The starting design is a 69-residue minibinder, and its target is an RNA polymerase sigma-70 region 2 domain-containing protein from Sphingomonadales, possibly just one domain of it.

Target sequence: MRADGVTLGRLMAEAQRGDRRAYAQLLQECAGWLKRFYGRRVPPCQIDDLIQETLMSVHGKRATYDPTRPFLPWLAAIARCSPSAPMAQI

Starting design: SNEDAEEAARKLASMSSSEVFRFLVEPFAEGDVKLLKKLLEATTNPKVKRLIKFFLDVAEVFEKAEKAQ

Predicted structure:
């Protein structure tokens, strides 16, 4: 993994303070992480659309991320709760 | 310029959602809102429109934050 959870948490914190390029980098890194996360859990034909839906949810819920807490558990919670995700993880 | 946007819109219509996302993140990162708006006007594919609208909404958040300073 090119960026770890500490780096992603820092990028989100910088984005919350108005850093557009940090947010662009964060979204790209999240897309890569989500590809691996869904690649082990859903059929390949669904992965692309699930990543995009989850990134939109990341944006909508961005204010709920607490920068003092681990980023990847927060992201994984959003990914599991995506409305289109099959609940094979149930 | 409108011709460039229509050419890009045709290319985007043949791309996967992940490829479209990656294409759009660069204009967003550069703050090129005019290009994003031109692409939205030129695009008829609903999936591509949704992603362009997403990046325009995101860009507006950062522009409002800059003006509030």
């Amino acid at each position: 993994m090119r960026a770890d959870g500490v780096t992603l948490g820092r990028l989100m914190a910088e984005a919350q303070r108005g850093d557009r390029r940090a947010y662009a980098q964060l979204l790209q890194e999240c897309a890569g992480w989500l590809k691996r996360f869904y690649g082990r859990r859903v059929p390949p034909c669904q992965i692309d659309d699930l990543i995009q839906e989850t990134l939109m949810s990341v944006h909508g819920k961005r204010a709920t991320y607490d920068p003092t807490r681990p980023f990847l558990p927060w992201l994984a919670a959003i990914a599991r709760c995506s409305p289109s995700a099959p609940m094979a993880q149930i | 310029s409108n011709e460039d946007a229509e050419e890009a819109a045709r290319k985007l219509a043949s791309m996967s959602s992940s490829e479209v996302f990656r294409f759009l993140v660069e204009p967003f990162a550069e703050g090129d809102v005019k290009l994003l708006k031109k692409l939205l006007e030129a695009t008829t594919n609903p999936k591509v429109k949704r992603l362009i609208k997403f990046f325009l909404d995101v860009a507006e958040v950062f522009e409002k934050a800059e003006k509030a300073q």

The binder presents its second and fourth helices to a mostly helical surface. On helix 2, S17 and S18 hydrogen-bond to the target's D48, while F21, V25 and F28 lie along a stretch that includes target R20, A24 and L27. On helix 4, R50, L51 and F54 gather around target M56, and V58 and F62 meet target Y23. All structures and outcomes here come from computation, not from experiment.

Problem. Binder V25, on helix 2, packs against target A24 and Q28. Is V25A predicted to compromise recognition of the target?

Solution. Yes, predicted recognition suffers. Alanine only grazes those two residues, and new salt bridges elsewhere, to target R20 and R21, do not compensate. Valine's branched side chain probably fills space that a lone methyl group cannot. The starting design remains the working design.

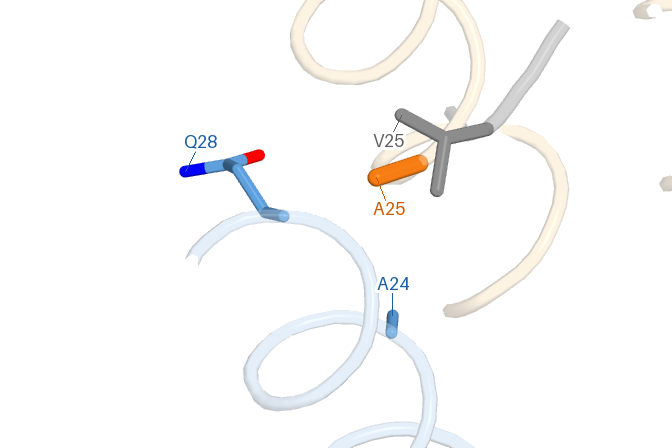
V25A beside target A24 and Q28, with the old side chain in gray, the new one in orange and target residues in blue. Each close-up shows one of several predicted models, with close polar atoms joined by dashes; the text follows the consensus of the predictions, so the two can differ.

Problem. Binder E63, on helix 4, brushes target R20. Is E63D expected to enhance or reduce affinity?

Solution. It is expected to do neither, so E63 stays. The shorter aspartate forms a salt bridge with R20, as does binder E66. Charge pairs exposed to water often gain little, which may be the case here.

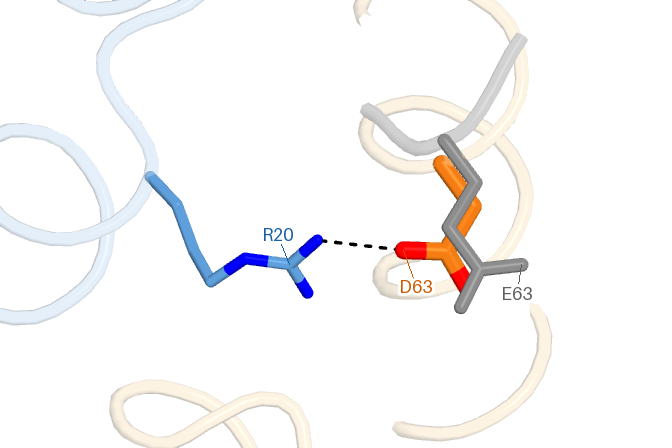
E63D beside target R20.

Problem. Binder A65, late in helix 4, has no steady contact with the target. Is the A65M variant predicted to be a stronger binder than the working design?

Solution. Yes, it is predicted to be stronger, and it becomes the working design. Methionine reaches target A15, Q16 and G18, though only lightly. Its long, flexible, nonpolar side chain plausibly covers an edge of the site that alanine cannot reach.

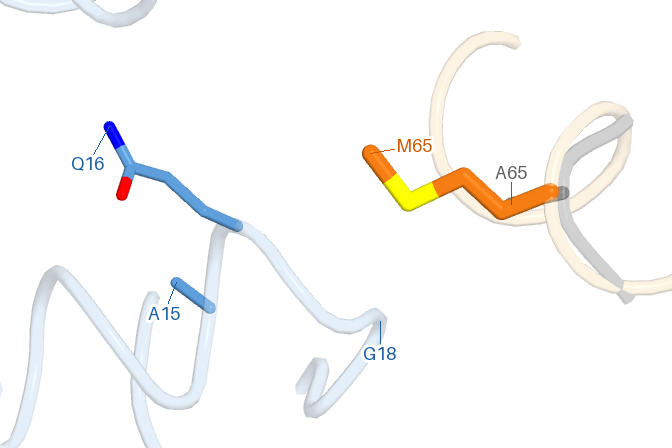
A65M beside target A15, Q16 and G18.

Problem. Binder A59, on helix 4, has slight contact with target R20. In which direction does A59S push predicted binding?

Solution. Nowhere; it stays put, and alanine is retained. Serine touches R20 just as lightly, and its hydroxyl gains no hydrogen bond to the target. Binder F28 picks up packing against target Y23, with no evident benefit.

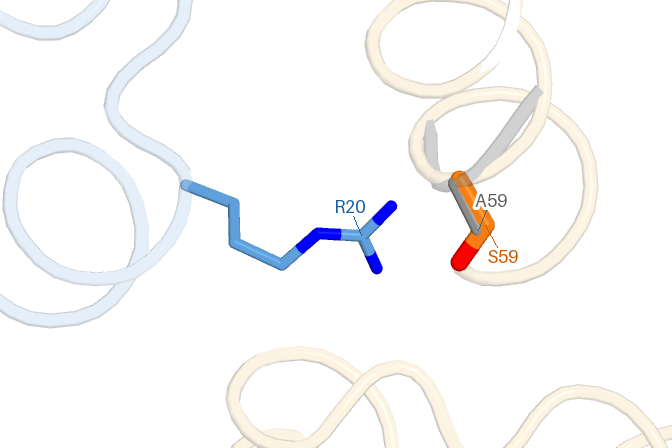
A59S beside target R20.

Problem. Binder A29, on helix 2, skims target R20, R21 and A24. In the model, does the A29G variant bind more tightly than the working design?

Solution. No, it is modelled to bind about as tightly and is set aside. Glycine keeps the same faint contacts, and binder F28 again settles against target Y23. The alanine methyl group seems to contribute little.

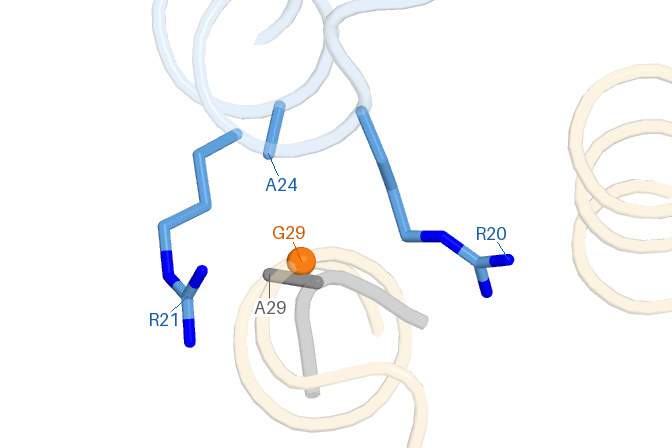
A29G beside target R20, R21 and A24.

Problem. Binder F62, on helix 4, rests against target A15, G18, D19, R20 and Y23. Does F62M compromise predicted recognition?

Solution. Yes, recognition is predicted to weaken, so F62 stays. Methionine packs against all the same residues, so the contacts alone do not explain the loss. A flat, rigid ring probably fits this loop and its flanking helices better than a flexible chain does.

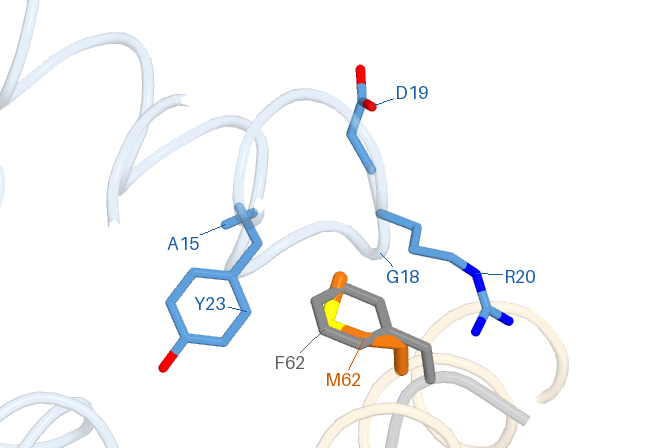
F62M among target A15, G18, D19, R20 and Y23.

Problem. Binder S18, on helix 2, makes backbone and side-chain hydrogen bonds to target D48. Should we expect S18G to raise or lower affinity?

Solution. We expect neither, and serine is kept. Glycine only grazes target D48 and Q52, and binder S17 also loses its backbone bond to D48. These bonds appear dispensable, perhaps because water can replace them.

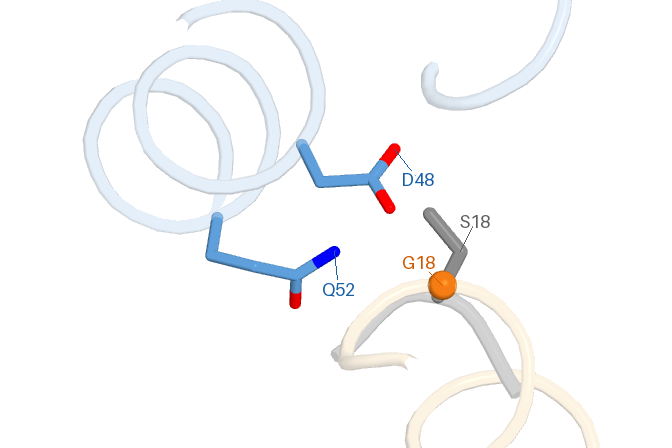
S18G beside target D48 and Q52.

Problem. We return to binder F62, whose ring lies against target A15, G18, D19, R20 and Y23. Is the F62Q variant a stronger predicted binder than the working design?

Solution. No, it is predicted to be far weaker and is dropped. Glutamine hydrogen-bonds to the backbone of target A15 but retains packing only with Y23. Elsewhere, binder F54, D57 and V61 gain contacts, while S18 loses its backbone bond to target D48. Read alongside F62M, this suggests that the site needs nonpolar bulk, preferably aromatic, and that a hydrogen bond is a poor exchange for it.

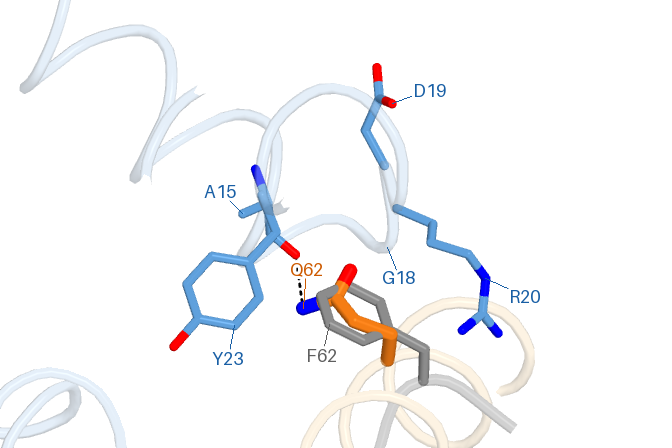
F62Q among target A15, G18, D19, R20 and Y23.

Problem. Binder F28, on helix 2, packs against target R20 and A24 and makes a backbone hydrogen bond to R20. Which way does F28V move computed binding?

Solution. It stays about level, and F28 is retained. Valine has only faint contact with R20 and A24, and binder S17 and S18 lose their hydrogen bonds to target D48. New contacts may offset this: binder S17 packs against D48, F21 meets target A31, and R50 hydrogen-bonds to target Q52.

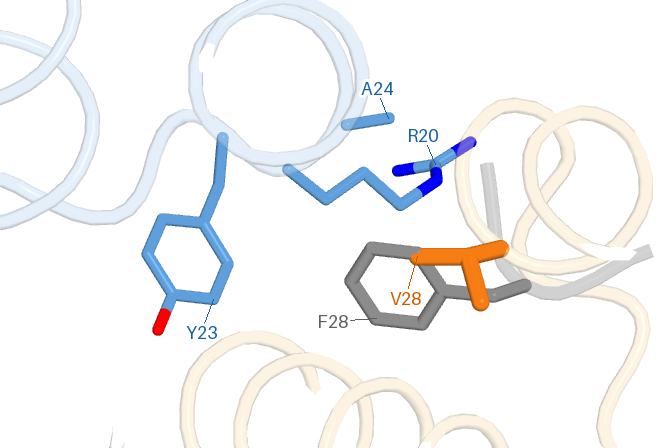
F28V beside target R20, Y23 and A24.

Problem. Binder E30, on helix 2, just reaches target R21. Is the E30R variant predicted to bind more tightly than the working design?

Solution. No, the prediction is about the same, so E30 stays. Arginine is just as loosely in touch with R21. Indifference to a reversed charge suggests that this side chain faces mostly solvent.

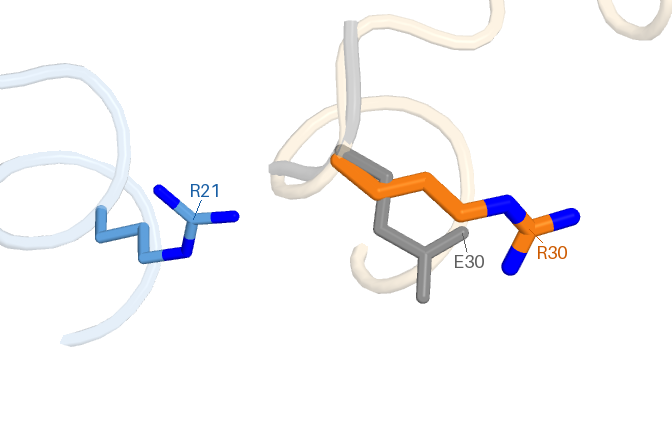
E30R beside target R21.

Problem. Binder V61, on helix 4, lightly touches target H59 and R62. Is V61K expected to compromise recognition?

Solution. Yes, it is expected to impair recognition, and valine is kept. Lysine makes the same light contacts, and binder D57 gains a hydrogen bond to H59, so the contacts offer no clear cause. A positive charge near target R62 may be unfavorable.

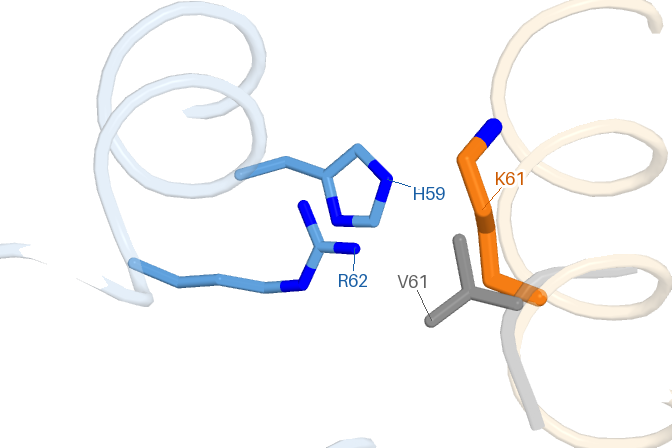
V61K beside target H59 and R62.

Problem. Binder E26, on helix 2, makes no lasting contact with the target. Is E26Q predicted to be affinity-enhancing or affinity-reducing?

Solution. Neither is predicted, and the working design is unchanged. Glutamine also makes no lasting contact, so removing the charge presumably costs the interface little.

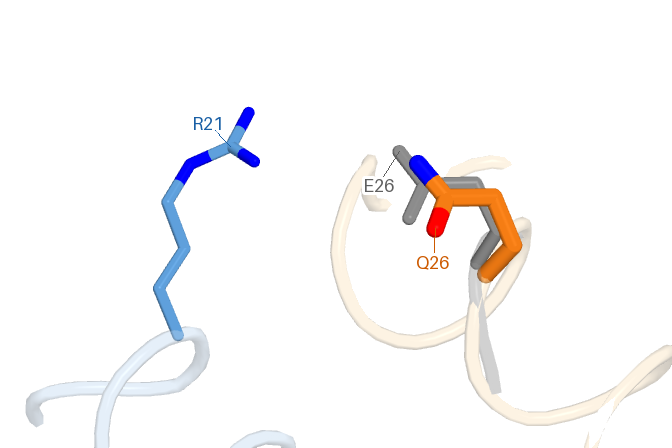
E26Q with target R21.

Problem. Consider again binder V61, at the fringe of target H59 and R62. Does V61I give a stronger computed binder than the working design?

Solution. No, the two are computed to be equivalent, so V61 stays. Isoleucine touches the same pair just as lightly. Its tolerance fits the idea that lysine's difficulty is charge, although added nonpolar bulk earns nothing here.

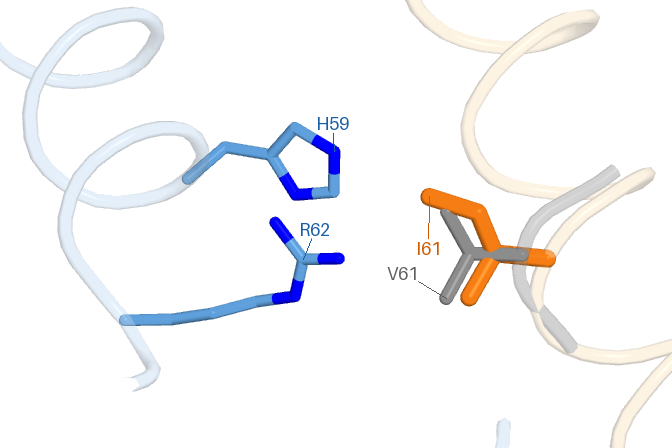
V61I beside target H59 and R62.

Problem. Binder E66, near the end of helix 4, grazes target R20. In which direction does E66Y shift predicted binding?

Solution. It hardly moves, and glutamate is retained. Tyrosine finds no steady contact with the target. A large side chain probably helps only where it has a surface to lie against.

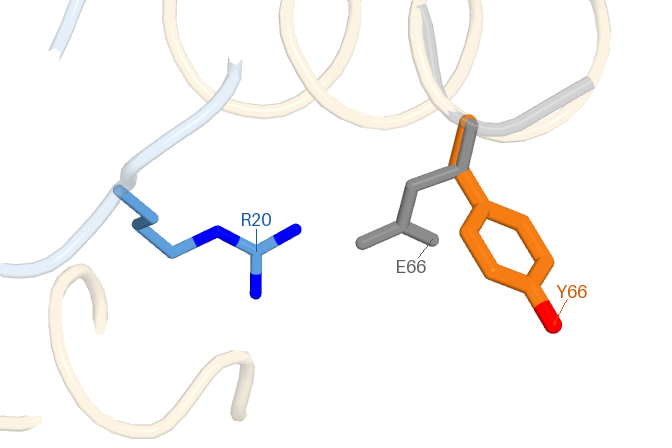
E66Y with target R20.

Problem. Binder A29 sits in light contact with target R20, R21 and A24. Is the A29V variant modelled to hold the target more tightly than the working design does?

Solution. No, about as tightly in the model, so alanine stays. Valine packs against R21, and binder E26 forms a salt bridge with that arginine, while binder S17 and S18 lose their hydrogen bonds to target D48. With glycine, alanine and valine all faring alike, this position seems permissive.

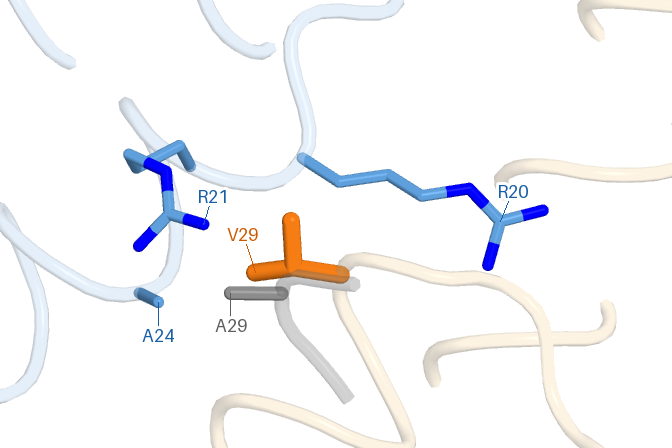
A29V beside target R20, R21 and A24.

Problem. Binder F21, on helix 2, packs against target L27, Q52 and L55. Does F21V compromise the predicted recognition of the target?

Solution. No, recognition is predicted to improve, and this becomes the working design. Valine packs against target A31 instead. Binder S17 gains a hydrogen bond to the backbone of target D48 and packs against D48 and I51, while binder S18 loses its bonds to D48 and F62 its packing with target A15. The smaller side chain may let helix 2 settle into a position that the ring obstructs.

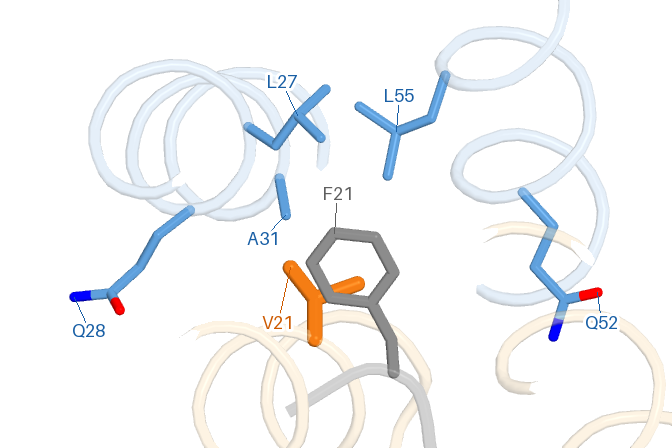
F21V among target L27, Q28, A31, Q52 and L55.

The best design overall carries A65M and F21V. It is predicted to bind far better than the starting design, and its interface is modelled with confidence.

Final design: SNEDAEEAARKLASMSSSEVVRFLVEPFAEGDVKLLKKLLEATTNPKVKRLIKFFLDVAEVFEKMEKAQ

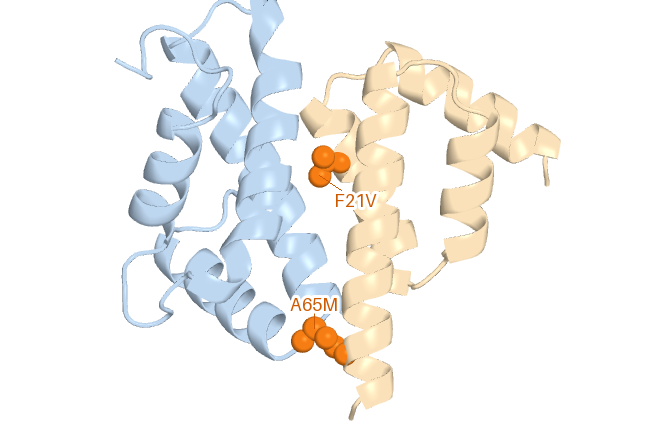
The final complex, with the target in pale blue, the binder in pale orange and the side chains that differ from the start as orange spheres.

What does this target want from a binder? The predictions favor nonpolar side chains sized to their sites. Binder position 62 calls for an aromatic ring against target G18, D19, R20 and Y23, and position 25 for valine's bulk against target A24 and Q28. Position 21 does better with a compact valine, facing target A31, than with phenylalanine, and position 65 benefits from a methionine that reaches target G18. Binder F54, F55 and V58 complete the modelled packing against target Y23, L27, L55, M56 and H59, though none of the three is varied here.

The predictions argue against alanine at binder position 25, lysine at 61, and methionine or especially glutamine at 62. Binder F28 contacts the target but tolerates valine, and the substitutions tried at 18, 26, 29, 30, 59, 63 and 66 make little difference. Extra salt bridges to target R20 or R21 bring no predicted gain in these designs, so the fit of the nonpolar side chains deserves attention first.